A surface crowded with glutamates is an awkward thing to bind, because each carboxylate that a binder covers gives up water and needs a polar partner in return. This site on a dihydroneopterin aldolase/epimerase domain-containing protein from Helicobacteraceae also mixes an arginine and some nonpolar side chains in among its acids, across helices and an adjoining loop. The binder is a nanobody, numbered sequentially along its chain, as is the target. All structures and changes in binding described here are computed, not measured.

Target sequence: MTLLIEHLKVEAIIGILPEEREKAQTILVDGSFSYVFAGNYLDYVAIKELITQHLISERFGLLEEALVSLHRELKESFEELTEVNLTLKKPDILRDCLVGASLSKHY

Starting nanobody: QVQLQESGGGLVQPGGSLRLSCAASGFTISDYSMGWFRQAPGKEREFVAASNGDGSRTNYADSVKGRFTISTDNAKNTVYLQMNSLNSGDTAVYYCAALGNPYMLTPRPERYDYWGQGTQVTVSS

In the starting model, the binder's CDR3 makes most of the contacts. Its residues 101 to 104 lie against a target helix running from Ala46 to His54, while residues 105 to 111 mainly meet Arg72, Glu73, Glu76 and Ser77 on a neighbouring helical stretch. CDR2 and the framework's Lys65 reach the end of that stretch and the loop beyond it. Each candidate is made from the baseline, the best design so far, and compared with it. Changes always refer to binder residues.

Against the baseline, Asp31Ser likely ties on predicted binding. This CDR1 position has no steady contact with the target as either aspartate or serine, so the charge removed is probably too far from the site to matter. The baseline keeps Asp31.

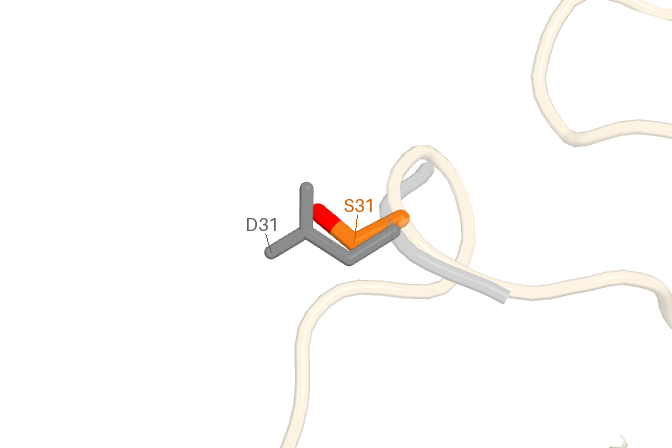
Asp31Ser, with no target residue near enough to draw; close-ups show the old side chain in gray, the new one in orange and target residues in blue. Here and below, any dashes link polar atoms that lie close in one sampled model; some don't hold up in repeat predictions, and the text doesn't count them.

The binder bearing Arg57Ser/Leu105Phe is predicted to engage the target far less tightly than the baseline does. In the baseline, Arg57 of CDR2 hydrogen-bonds to the backbone of the target's Ser77 and rests on Phe78, while Leu105 of CDR3 bonds to Ser77 through its own backbone. The candidate cannot be placed reliably on the target. Lost reach at 57 and added bulk at 105 are both plausible causes, and neither change is kept.

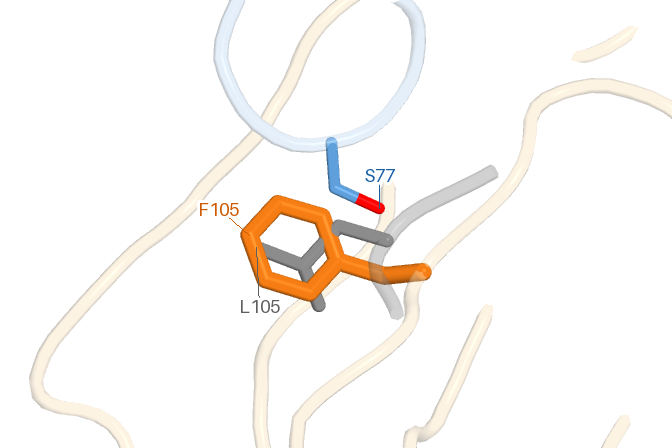
The Leu105Phe change beside the target's Ser77.

Set against the baseline, the Met104Asp variant is indistinguishable in predicted binding. Met104 in CDR3 lies on the target's Leu50, His54 and Glu73. Aspartate loses His54 and brings a negative charge close to Glu73, but it hydrogen-bonds to Ser77, and the binder's Asn101 gains a bond to the Leu50 backbone. The gains and costs seem to cancel, and Met104 stays.

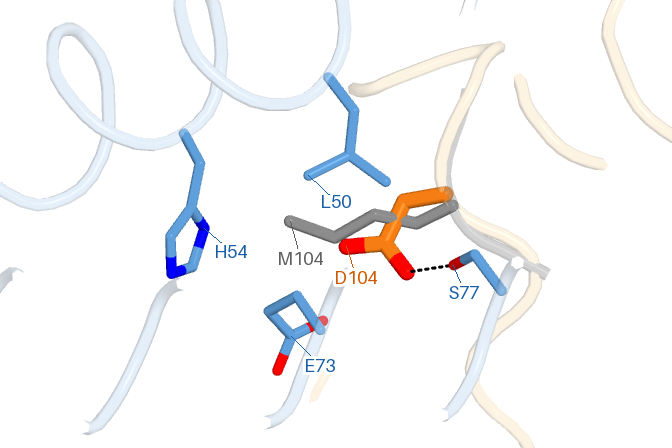
Met104Asp among the target's Leu50, His54, Glu73 and Ser77.

After Arg108Glu, the binder is expected to show a large loss in affinity. Arg108 in CDR3 forms salt bridges with the target's Glu73 and Glu76, and lies against Arg72 despite their shared charge. Glutamate might suit Arg72, but it would face acids where arginine pairs with them. That repulsion may be why no dependable binding pose emerges, and the change is dropped.

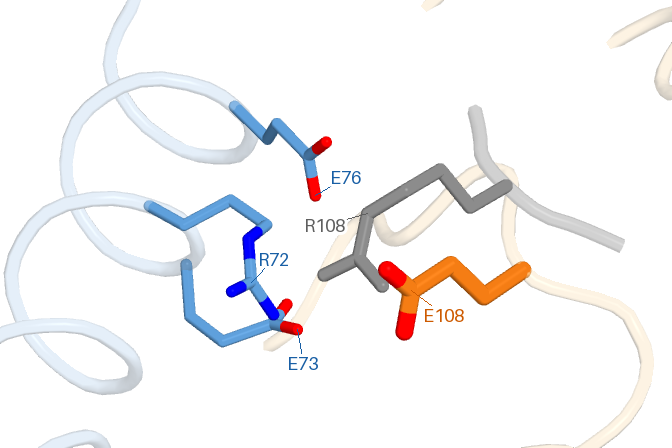
Arg108Glu with the target's Arg72, Glu73 and Glu76.

Following Arg108Val/Arg111Glu, the binder is predicted to bind more weakly. Arg111, also in CDR3, normally hydrogen-bonds to the target's His54 and pairs with Glu58 and Glu73. Together the changes strip this loop of its positive partners for the acids and add a negative charge. The pose is uncertain, the cost cannot be divided between the changes, and both arginines remain.

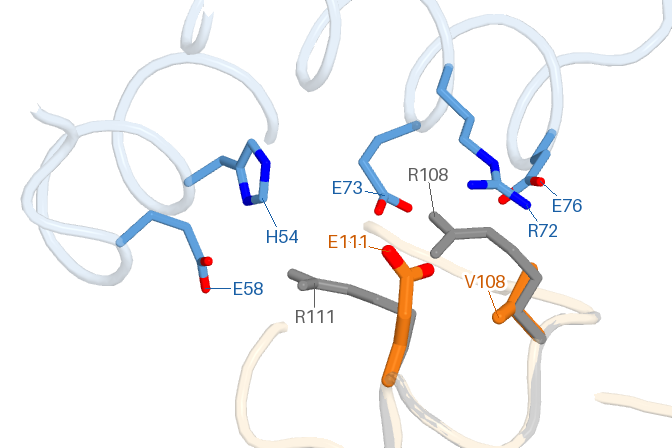
Arg108Val/Arg111Glu laid onto the baseline's pose, near the target's His54, Glu58, Arg72, Glu73 and Glu76.

Pro107Thr likely loses to the baseline on predicted binding. The CDR3 proline simply rests on the target's Glu76, whereas threonine also hydrogen-bonds to it through both side chain and backbone. The binder's Thr106 and Arg111 gain bonds too, although Arg108 stops lying against Glu76. Extra hydrogen bonds evidently do not guarantee a gain, perhaps because the rigid proline ring helps hold the loop in shape. Pro107 is retained.

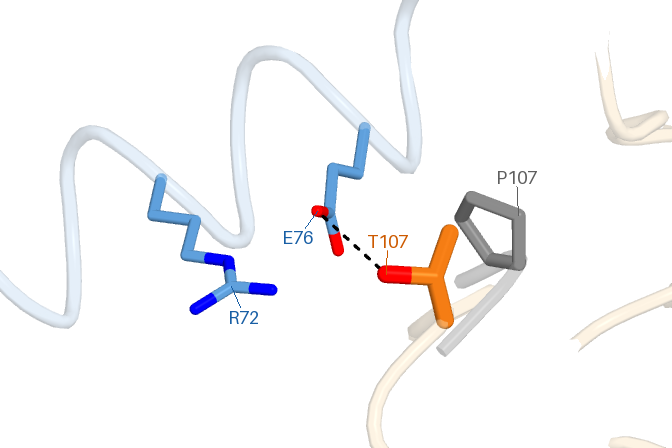
Pro107Thr beside the target's Arg72 and Glu76.

The binder bearing Ser33Ala/Leu105Ile is predicted to engage the target more tightly than the baseline does. Position 33 in CDR1 has no steady target contact before or after, and isoleucine keeps the backbone bond from 105 to the target's Ser77. The binder's Arg57 and Asn59 actually lose their bonds to the target backbone, so the contacts do not explain the gain. Neither change can be credited alone, and both enter the baseline.

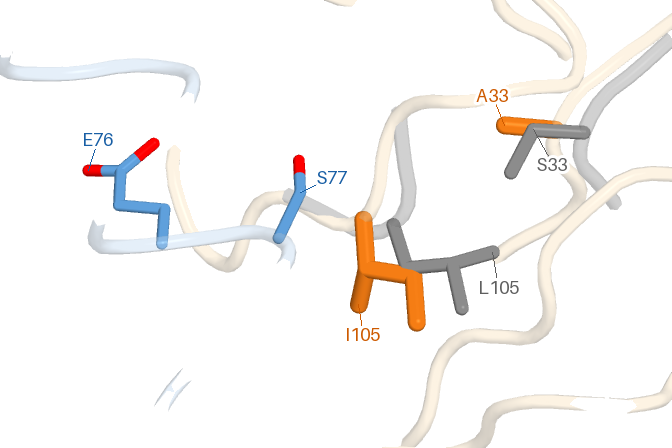
Ser33Ala/Leu105Ile, with the target's Glu76 and Ser77.

When the Asn101Tyr variant is set against this new baseline, its predicted binding is far inferior. Asn101 in CDR3 only grazes the target's Leu50, Gln53 and His54, and with tyrosine there the model finds no convincing pose. A lightly touching residue need not have spare room around it, and the ring may be too large to fit against the helix. Asn101 stays.

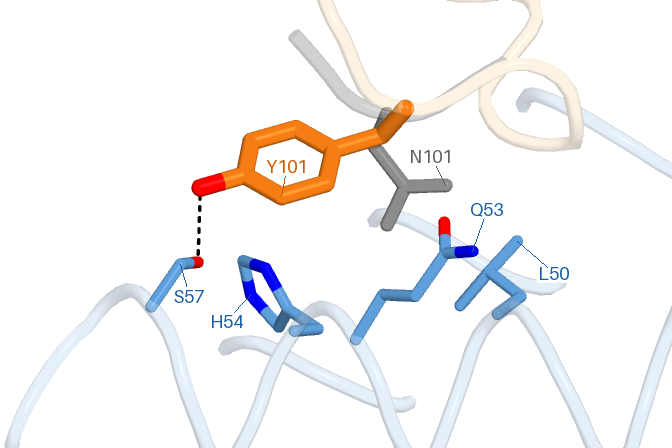
Asn101Tyr near the target's Leu50, Gln53, His54 and Ser57.

After Arg111Lys, the binder shows a computed loss in affinity. Lysine preserves the salt bridges to the target's Glu58 and Glu73, and the only contact lost is that of the binder's Arg108 lying against Glu76. Charge alone therefore seems insufficient at 111. Arginine's broad, flat guanidinium group may span the acids better than a compact amine does, and the baseline keeps it.

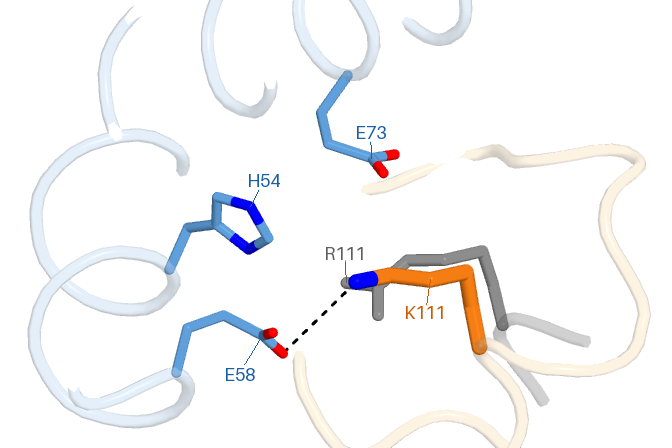
Arg111Lys with the target's His54, Glu58 and Glu73.

Following Ile105Val, the binder is predicted to bind more strongly. Both residues make the same backbone hydrogen bond to the target's Ser77, so the contacts offer no explanation. Valine keeps isoleucine's branching next to the backbone and is one carbon smaller, which may let CDR3 settle more comfortably. Val105 joins the baseline.

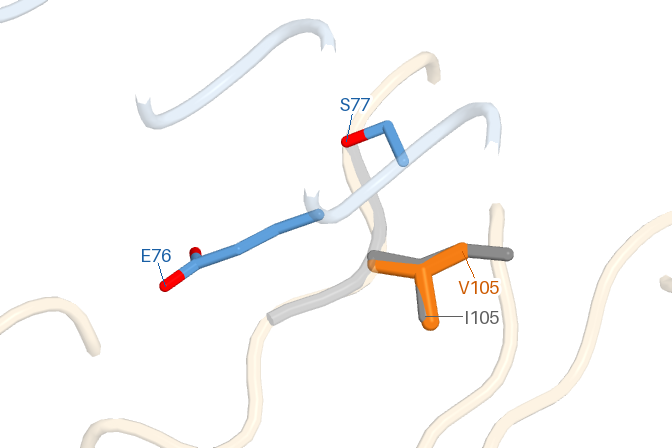
Ile105Val beside the target's Glu76 and Ser77.

Against the baseline, Arg111His likely loses on predicted binding. Histidine lies against the target's His54 and hydrogen-bonds to Glu73, but the salt bridges to Glu58 and Glu73 are gone. The binder's Thr106 also switches its bond from Glu76 to Glu73. A shorter, mostly neutral side chain appears to be a poor substitute between these acids, so Arg111 remains.

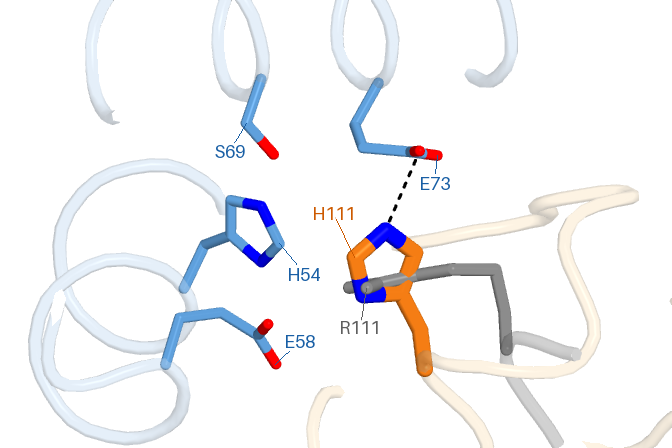
Arg111His among the target's His54, Glu58, Ser69 and Glu73.

The binder bearing Val105Asn/Arg108Lys is expected to engage the target far less tightly than the baseline does. It puts a polar side chain on the residue whose backbone bonds to the target's Ser77, and replaces the arginine that pairs with Glu73 and Glu76. No trustworthy pose results, and this candidate alone cannot show which change is responsible. Neither is carried forward.

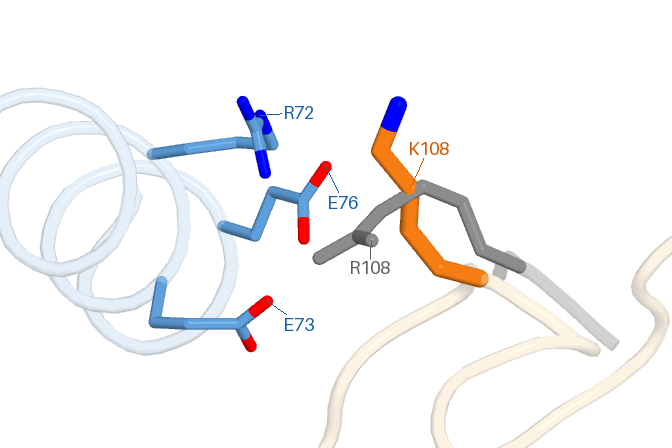
The Arg108Lys change near the target's Arg72, Glu73 and Glu76.

Set against the baseline, the Asn59Lys variant is superior in predicted binding. Asn59 in CDR2 has no steady target contact at this stage. Lysine hydrogen-bonds to the backbone of the target's Glu76 and forms a salt bridge with Glu79. Its length and charge seem well matched to this acidic edge of the site, restoring a backbone contact seen in the starting design and adding an ion pair. Lys59 becomes part of the baseline.

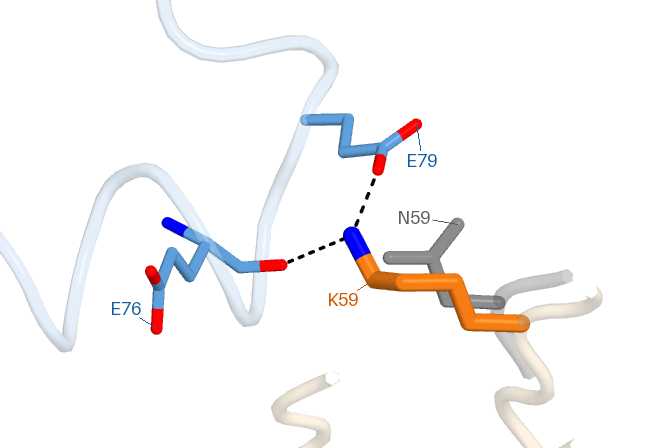
Asn59Lys with the target's Glu76 and Glu79.

After Arg108Lys on its own, the binder shows a large predicted loss in affinity. Lysine still lies against the target's Arg72 and Glu76 and pairs with Glu76, but the salt bridge to Glu73 disappears. It apparently retains the repulsion from Arg72 without serving both acids. This change could account for the Val105Asn/Arg108Lys result, which leaves the effect of Asn105 unknown. Arg108 is kept.

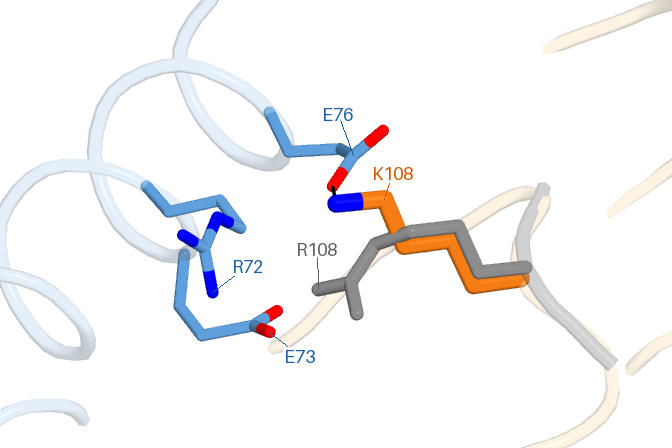
Arg108Lys beside the target's Arg72, Glu73 and Glu76.

Following Asn101Asp, the binder is predicted to bind much more weakly. In the current baseline, Asn101 hydrogen-bonds to the backbone of the target's Leu50, while aspartate merely rests on Gln53. The side chains are almost the same size, but aspartate has no amide hydrogen to offer a backbone carbonyl and brings a negative charge to an acidic surface. Taken with the tyrosine result, this suggests that both size and chemistry matter here, and asparagine stays.

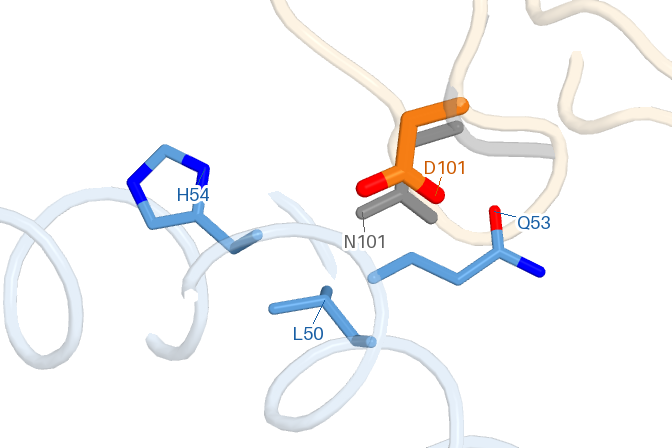
Asn101Asp near the target's Leu50, Gln53 and His54.

Arg108Gln likely loses to the baseline on predicted binding. Glutamine hydrogen-bonds to the target's Arg72 and Glu73 but cannot form salt bridges. Nearby in the binder, Lys59 picks up a salt bridge to Glu76 and Thr106 loses its bond to that residue. The loss is smaller than with lysine, possibly because a neutral amide avoids repelling Arg72, but the change is still set aside.

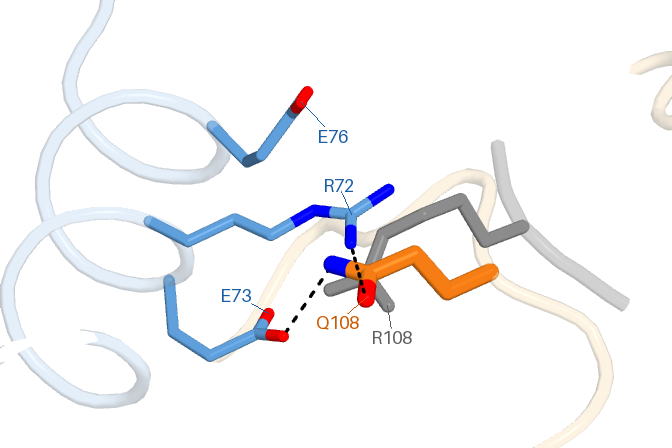
Arg108Gln with the target's Arg72, Glu73 and Glu76.

The binder bearing Tyr103Val is predicted to engage the target far less tightly than the baseline does. Tyr103 in CDR3 lies along the target's Ala46, Glu49, Leu50 and Gln53. Valine no longer reaches Gln53, and the binder's Asn101 loses its bond to the Leu50 backbone. The broad aromatic ring probably covers this helix face, and steadies its neighbour, in a way that a small branched group cannot. Tyr103 is retained.

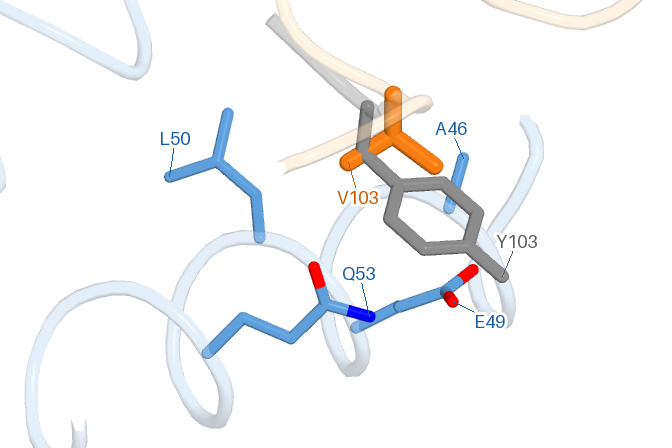
Tyr103Val along the target's Ala46, Glu49, Leu50 and Gln53.

The Arg57Phe variant, set against the baseline, is far inferior in predicted binding. By now Arg57 both rests on the target's Phe78 and forms a salt bridge with Glu80. Phenylalanine could in principle sit against Phe78, but it has nothing to offer Glu80, and the candidate has no reliable pose. The position seems to need a long, flexible side chain with a charged tip, so Arg57 remains.

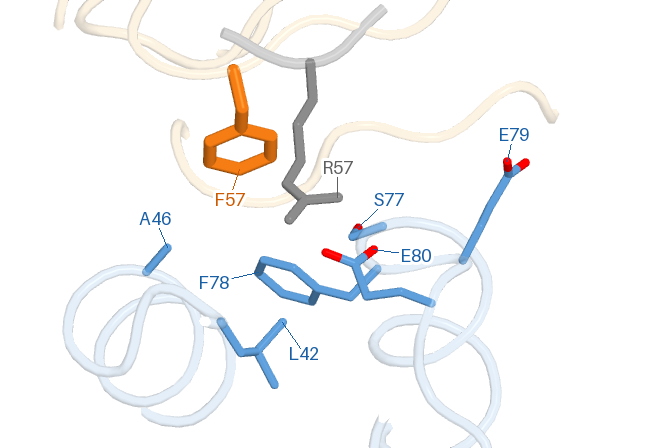
Arg57Phe near the target's Ser77, Phe78, Glu79 and Glu80.

After Arg108Pro, the binder is expected to show a loss in affinity. Proline makes only glancing contact with the target's Arg72 and gives up the salt bridges to Glu73 and Glu76. The binder's Lys59 pairs with Glu76 and its Thr106 shifts to Glu73, which may partly compensate. As with glutamine, removing the charge costs less than presenting it on lysine, and the baseline is unchanged.

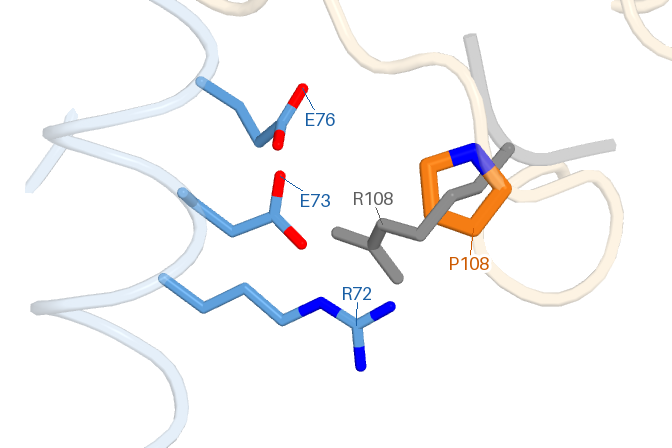
Arg108Pro beside the target's Arg72, Glu73 and Glu76.

The best design overall carries Ser33Ala/Asn59Lys/Leu105Val. It is predicted to bind far better than the starting nanobody, and its interface is modelled with confidence.

Final nanobody: QVQLQESGGGLVQPGGSLRLSCAASGFTISDYAMGWFRQAPGKEREFVAASNGDGSRTKYADSVKGRFTISTDNAKNTVYLQMNSLNSGDTAVYYCAALGNPYMVTPRPERYDYWGQGTQVTVSS

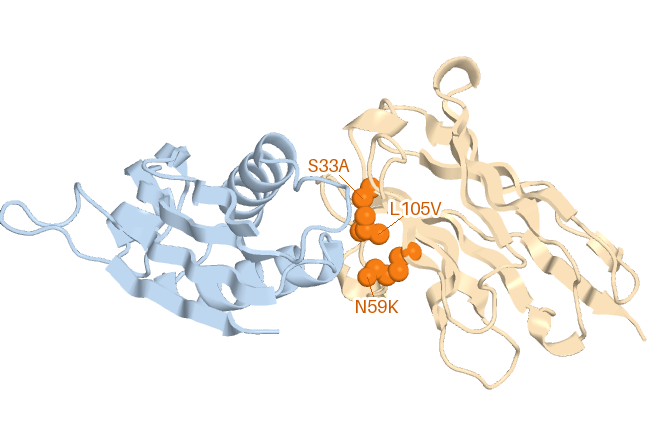
The whole final complex, with the target in pale blue, the binder in pale orange and the side chains that differ from the start as orange spheres.

For this target, the predictions favor long, positive side chains placed to meet particular glutamates. Arginine is preferred at binder position 108 for Glu73 and Glu76, at 111 for Glu58 and Glu73, and at 57 for Glu80 and the neighbouring Phe78. Lysine at 59 serves Glu79 and the Glu76 backbone. Along the target helix around Leu50, the predictions favor the broad ring of Tyr103 and the small hydrogen-bond donor Asn101. Valine is the best residue tried at 105, whose backbone bonds to Ser77, and proline is preferred to threonine at 107. Positions 31 and 104 tolerate the changes tried, and Ala33 has no demonstrated benefit of its own.

The same predictions argue against treating lysine as a stand-in for arginine at 108 or 111, putting an acid at 101 or 108, placing an aromatic ring at 57 or 101, and shrinking Tyr103. They also caution against trading a residue that may shape CDR3 for extra hydrogen bonds.